A binder for this four-helix bundle protein from Alcaligenaceae has to settle on a helical surface crowded with charge. Arginines lie among aspartates and glutamates, with little exposed hydrophobic area, so a side chain that suits one neighbour can easily repel the next, and any polar group that gives up its water needs a partner in return.

The target sequence is MALFTELNIYKTAHELSVLCNRYVATMDRNYRGTIGADMRRDCREIIQRIQIANGRFGNERIAHIEELRWAVGQVEVAARICADRRIRALTPRQQADVILLTQSIGKQSTGWKQQTEKALANPVAKAAGSMRN

The starting binder, a nanobody, is QVQLVESGGGLVQAGGSLRLSCAASGRTFSDYAMAWFRQAPGKEREFVAAVDYRGNTDYADSVKGRFTISRDNAKNTVFLQMNSLKPEDTAVYYCAADPGRRVLDKAVLYDYWGQGTQVTVSS

In silico complex, binder last:
Amino acid sequence: MALFTELNIYKTAHELSVLCNRYVATMDRNYRGTIGADMRRDCREIIQRIQIANGRFGNERIAHIEELRWAVGQVEVAARICADRRIRALTPRQQADVILLTQSIGKQSTGWKQQTEKALANPVAKAAGSMRN
Amino acid sequence: QVQLVESGGGLVQAGGSLRLSCAASGRTFSDYAMAWFRQAPGKEREFVAAVDYRGNTDYADSVKGRFTISRDNAKNTVFLQMNSLKPEDTAVYYCAADPGRRVLDKAVLYDYWGQGTQVTVSS
């Protein structure tokens, strides 16, 4: 099993976490401890779910991938709210930078889920491999 | 080395109360969701209660109003206060932890588990 830090989805999530932490640090105080704090926690959850999913198989892996996708969606929504003209906790450029990364994680997680579903649907090849162990 | 250790189980008469504790070691869980599940003989493990890192709680319908989950982050401990106990509450109670920020009611989503403590409610 590969270390989770070697996965492309982890590298993208690491970049997202760094970016969000930098942007949240510059937010007005009213947003930093509320929506900003939630963004930082969701970024960390994304990484933690990648680590957990990497060590799981089958339906358990899929369940963790679905929860990381939920956390990705929350970061996206938070970035859109923060960039709303009435809030301005993020600039439009900052929102775009965040969305680029969350969209990349979303695509990679979809591929990871589909790969896992295919492995579940073909248990004969998996069983033969295990017995040769 | 991460451990969750439950304590406080035992035998109690119906209508009585117990307080379960779950002490964590080897890792601080102050920013994790913590939960209690239970498993009666011949049944699947079922959700009882959860608390997120901010103190928001959720309960199974069968225990709502009778059980209270709480946490003490300074002691790295989570509690389950069980009041008005019924024979159907008899089970092994398990403590669990999950890195997500929302409470979750599915056992497969929890990464860390204790070994369980027996609660027996006699009629």

Residues are numbered sequentially along each chain, not by an antibody scheme. All structures and binding effects here are computed, and none has been measured. Each mutant is built on the current lead and compared with it. At first that is the starting nanobody, which the modelling cannot place on the target with confidence.

R54K, in CDR2, likely disfavors complex formation. The swap keeps the positive charge but trades a flat guanidinium for a small amine. Neither version has a reliable pose, so no contact accounts for the difference.

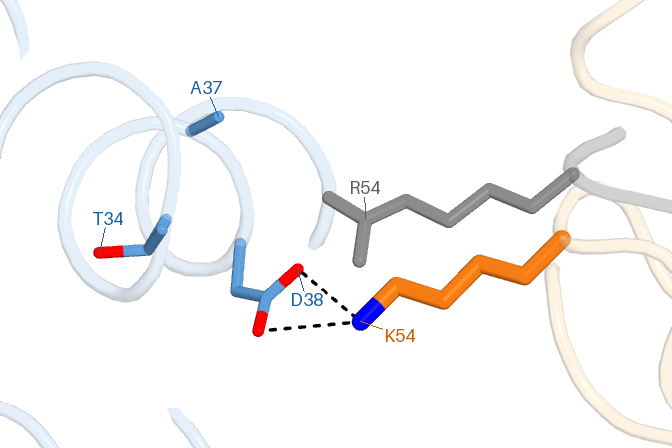
R54K near target Thr34, Ala37 and Asp38, with the old side chain gray, the new one orange and target residues blue. Here and below, any dashes link polar atoms that lie close in one sampled model; the description keeps to bonds found in a majority of the models.

With D31E+R102V, the binder is predicted to bind more weakly than the current lead. An acid in CDR1 grows by one methylene and CDR3 loses a positive charge. The placement stays uncertain, and the two effects cannot be separated.

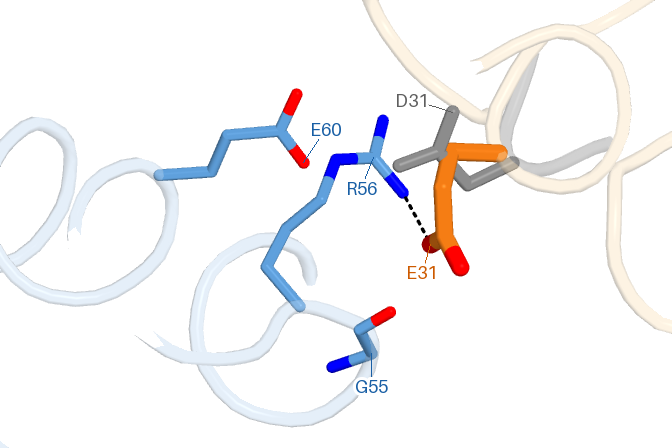
D31E near target Gly55, Arg56 and Glu60, with the old binder laid onto the new pose.

Y53W+R54I comes out as affinity-lowering in the prediction. Both swaps make CDR2 greasier, which may be a poor match for so polar a surface, though there is no dependable pose to check this against.

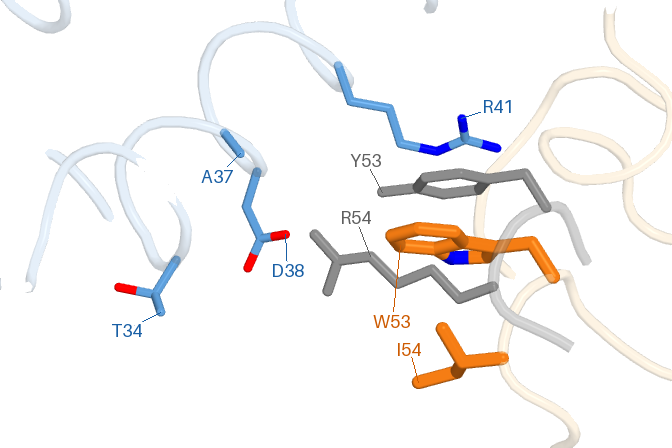
Y53W+R54I near target Thr34, Ala37, Asp38 and Arg41.

For D31K+Y53S, the computed effect on binding is unfavorable. CDR1 has a charge reversed and CDR2 loses an aromatic ring, and the nanobody still finds no definite seat.

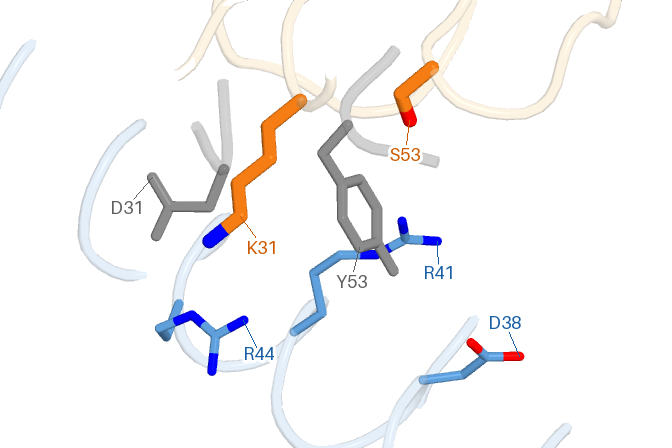
D31K+Y53S near target Asp38, Arg41 and Arg44.

Relative to the current lead, D31Y+G100Q makes the modelled interaction weaker. A ring replaces the CDR1 acid, and CDR3 gives up the backbone freedom of a glycine. Either could matter, but the docking is too uncertain to say.

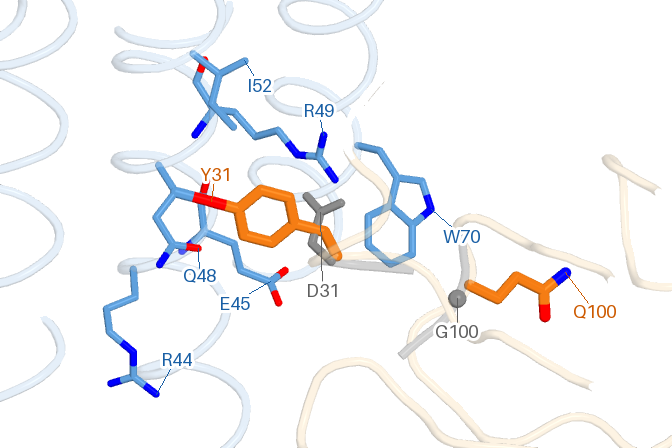
D31Y+G100Q near target Arg44, Glu45, Gln48, Arg49, Ile52 and Trp70, with the old binder laid onto the new pose.

Predicted binding under L104Y is impaired. This CDR3 position gains a hydroxyl on a long, rigid ring, and the complex remains unresolved.

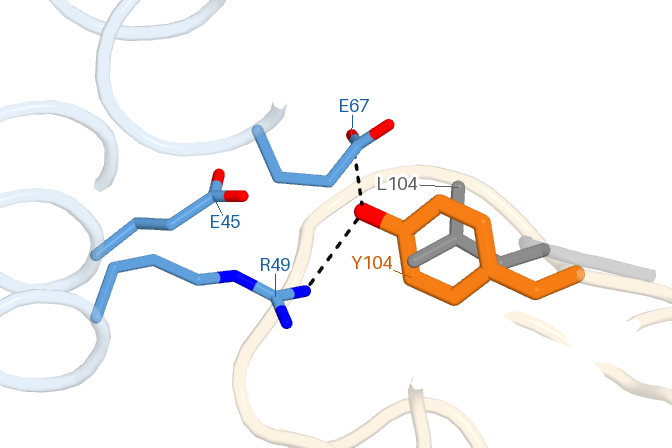
L104Y near target Glu45, Arg49 and Glu67.

R101G+D111S likely works against complex formation. It strips one charge of each sign from CDR3, leaving the net charge unchanged but removing two potential salt-bridge partners. Again there are no trustworthy contacts to compare.

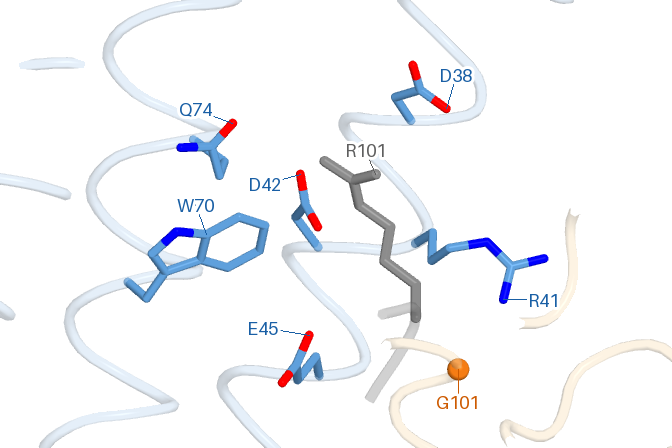
R101G near target Asp38, Arg41, Asp42, Glu45, Trp70 and Gln74.

The L109H mutant is expected to bind less tightly than the current lead. A polar imidazole replaces an aliphatic side chain late in CDR3, without settling the pose. The starting sequence is still the lead.

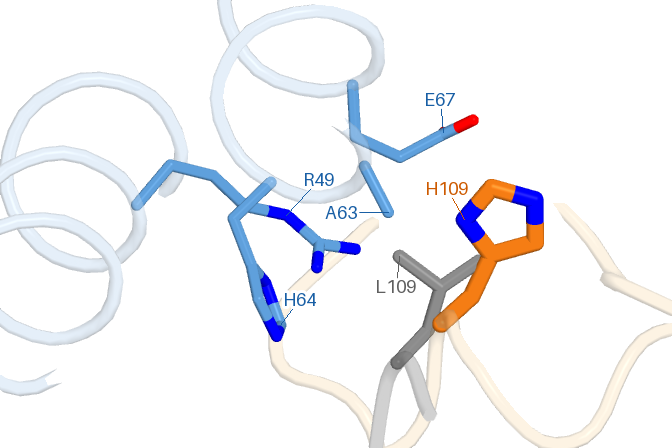
L109H near target Arg49, Ala63, His64 and Glu67.

L104N is predicted to be affinity-enhancing, and becomes the current lead. The nanobody now takes a definite pose, in which its Asn104 hydrogen bonds to target Glu67. Leucine cannot make that bond, and tyrosine did not help, so I infer that this spot suits a short side chain with a hydrogen-bond donor close to the backbone.

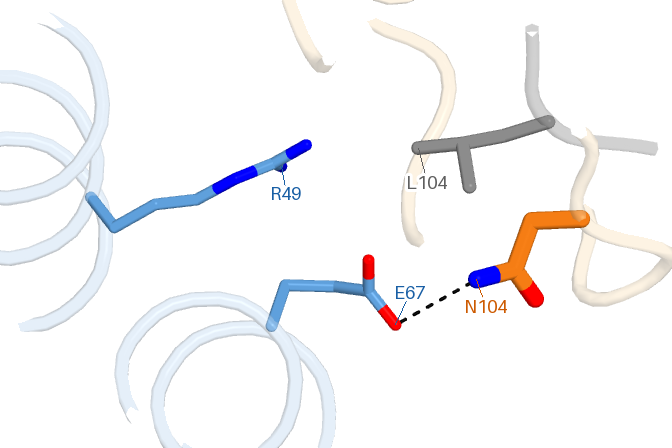
L104N near target Arg49 and Glu67.

For A107I, the computed effect is strongly unfavorable. Binder Ala107 has no persistent contact with the target, yet the pose is no longer reliable with isoleucine there. Lost contacts at this position cannot explain that; perhaps the bulky, branched side chain disturbs the shape of CDR3.

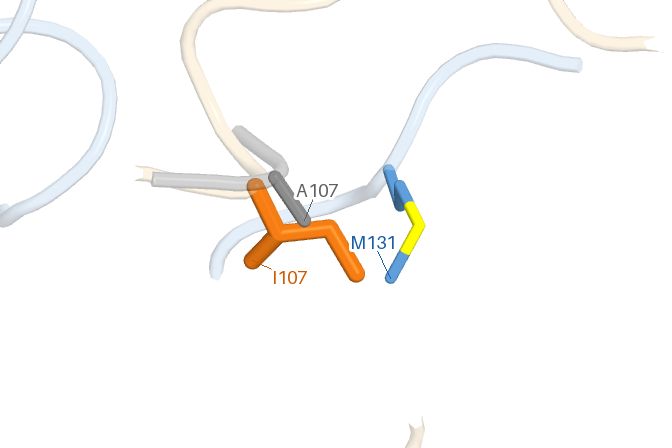
A107I near target Met131, with the mutant laid onto the earlier design's pose.

Against the current lead, D31Y+L109V makes the predicted interaction far weaker. In the lead, binder Asp31 forms salt bridges with target Arg41 and Arg44, while binder Leu109 rests against target Ala63, His64 and Glu67. Tyrosine lacks the charge for the first job and valine may be too short for the second. The pose loses its definition, and either swap could be responsible.

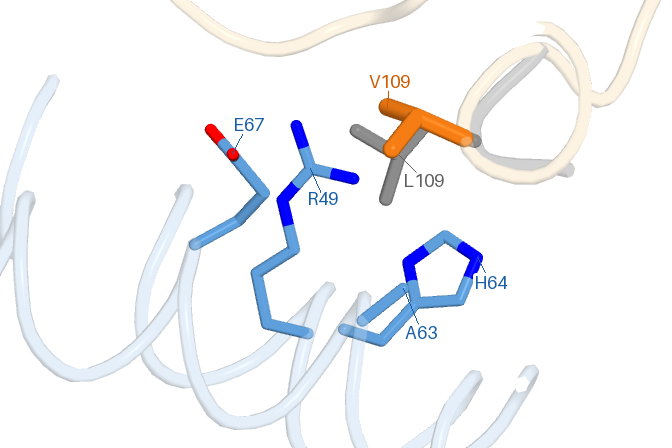
L109V near target Arg49, Ala63, His64 and Glu67.

Modelled binding under R101I is impaired. Binder Arg101 pairs with target Asp38 and Asp42, lies against Arg41 and Trp70, and hydrogen bonds through its backbone to Glu45. With isoleucine, no convincing pose remains. It probably lacks both the reach and the charge that this acidic patch calls for, as would the glycine tried earlier.

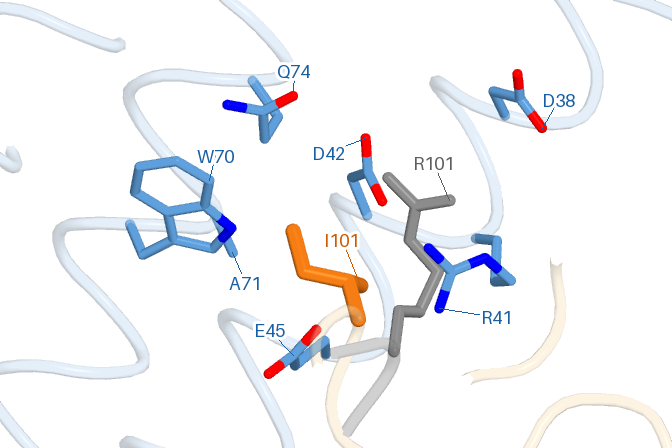
R101I near target Asp38, Arg41, Asp42, Glu45, Trp70, Ala71 and Gln74.

D52N+D98S likely favors complex formation, and both swaps are carried forward. Binder position 52, in CDR2, makes no lasting target contact as either residue. In CDR3, the salt bridge from Asp98 to target Arg49 becomes a hydrogen bond from Ser98.

The surrounding loop adjusts too. Binder Pro99 gains a backbone hydrogen bond to target Arg49, and binder Asp111 now leans on target Ile52. Binder Arg101 gains packing against target Asp38 while losing its backbone bond to Glu45. The smaller serine may let the loop sit more snugly, though the benefit could also come from Asn52 or from shedding two negative charges.

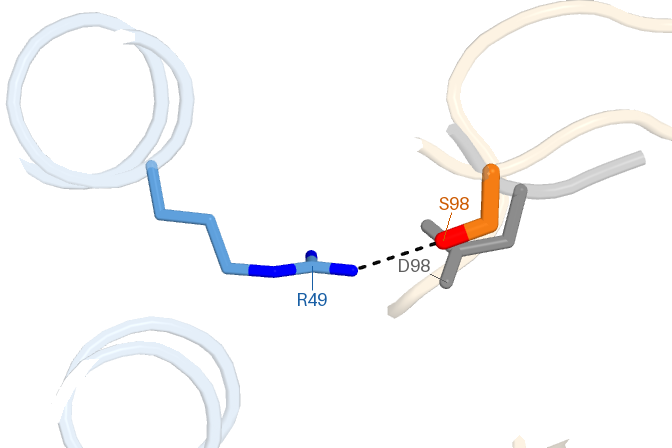
D98S beside target Arg49.

With R54E, the binder is predicted to bind more strongly, giving a new lead. Binder Arg54 had a salt bridge to target Asp38 but sat close to the like-charged Arg41. Glutamate escapes that repulsion only to face a like charge in Asp38, and binder Tyr53 loses its hydrogen bond to the same aspartate. The contacts do not explain the gain.

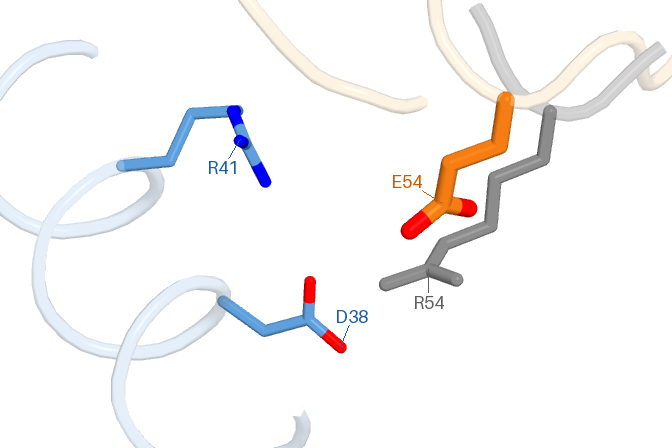
R54E near target Asp38 and Arg41.

S98W+L109Y comes out as sharply affinity-lowering in the prediction. In the lead, binder Ser98 and the backbone of Leu109 both hydrogen bond to target Arg49, and the leucine side chain fits against Ala63, His64 and Glu67. The mutant cannot be placed reliably. Two large rings plausibly crowd this region, but their separate costs are unknown.

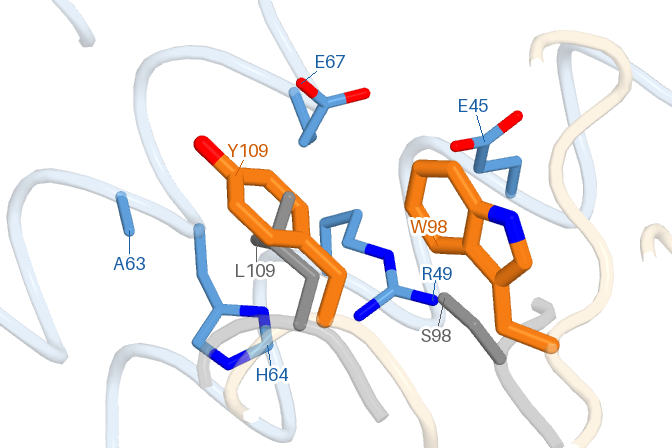
S98W+L109Y near target Glu45, Arg49, Ala63, His64 and Glu67.

For E54R+D58N, the computed effect is favorable, and this mutant takes over as lead. Binder Arg54 returns, with its salt bridge to target Asp38 and its uneasy closeness to Arg41, while binder Arg101 stops packing against Arg41. Position 58 in CDR2 has no regular target contact before or after. Still, D58N is all that separates this mutant from the lead before R54E, so it appears to help indirectly, perhaps through overall charge or loop shape.

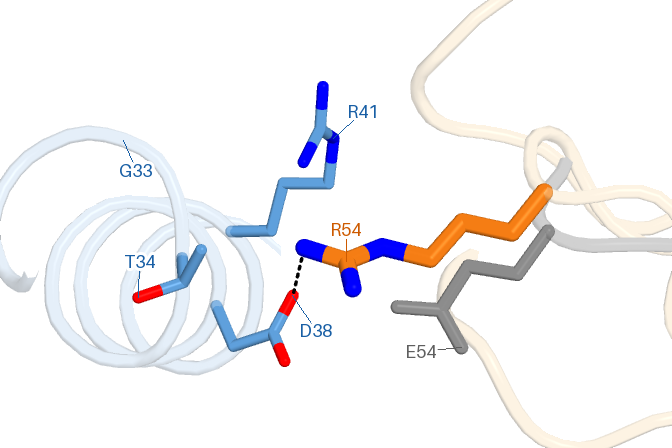
E54R near target Gly33, Thr34, Asp38 and Arg41.

Compared with the current lead, L109R makes the modelled interaction much weaker. Binder Arg109 keeps the backbone bond to target Arg49 and the packing on Ala63 and Glu67, and adds a salt bridge to Glu67 and a hydrogen bond to the Ala63 backbone. However, it no longer packs against His64.

Elsewhere, binder Arg101 gains a hydrogen bond to target Gln74 but loses its packing on Asp38, and binder Val108 comes against target Ala63. Binder Asp111 loses its salt bridge to target Arg56. My reading is that the new polar bonds do not repay the loss of leucine's fit and the disturbance along the loop.

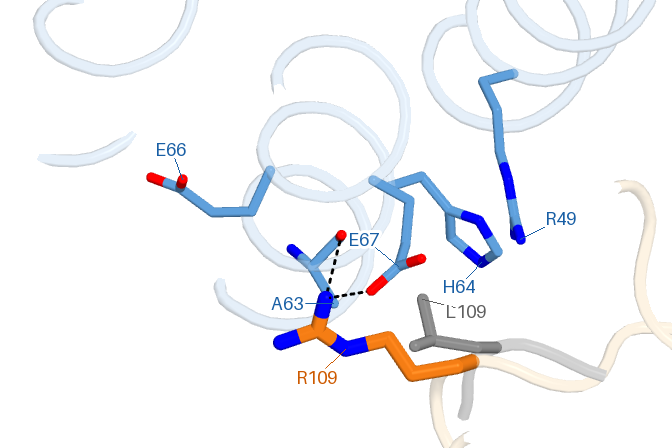
L109R near target Arg49, Ala63, His64, Glu66 and Glu67.

The best design is therefore the lead that followed E54R+D58N, differing from the start by D52N+D58N+D98S+L104N. It has a confidently modelled interface and is predicted to bind far better than the starting nanobody.

Its sequence is QVQLVESGGGLVQAGGSLRLSCAASGRTFSDYAMAWFRQAPGKEREFVAAVNYRGNTNYADSVKGRFTISRDNAKNTVFLQMNSLKPEDTAVYYCAASPGRRVNDKAVLYDYWGQGTQVTVSS

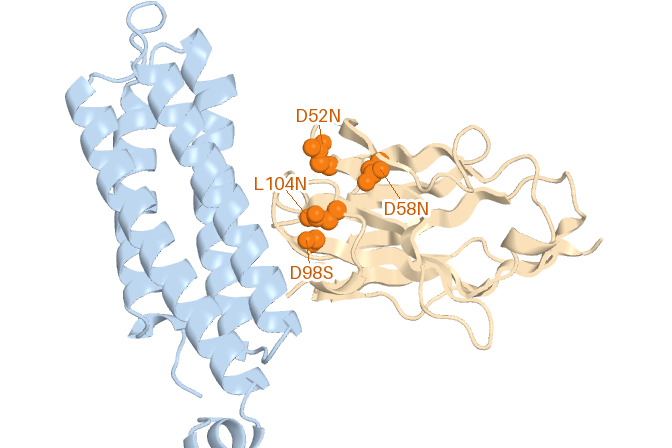
The final complex, with the target pale blue, the binder pale orange and side chains that differ from the start as orange spheres.

The predictions favor a binder that meets this target's charges one by one, mostly through CDR3. Binder Arg101 supplies a long cation for target Asp38 and Asp42, while Arg102 pairs with target Glu67 and lies against Trp70. Binder acids Asp31 and Asp111 meet target Arg44 and Arg56, respectively. Those last three binder residues were only changed alongside others, so their individual worth is less certain.

Between the charges, the models favor short, neutral polar groups: binder Asn104 for target Glu67 and, with its credit shared, Ser98 for target Arg49. Modest nonpolar side chains complete the fit, with binder Pro99 against target Gln48, Arg49 and Ile52, Val108 against Glu60, and Leu109 against Ala63, His64 and Glu67. In CDR2, Tyr53 rests on target Arg41 and asparagines are carried at 52 and 58. Position 54 faces both charge signs and shows no settled preference between arginine and glutamate.

The predictions argue against removing the charge at binder position 101, adding bulk at 107, or replacing Leu109, even with a residue that makes more polar bonds. Every mutant that introduced a large aromatic side chain also fared worse, though most carried a second swap.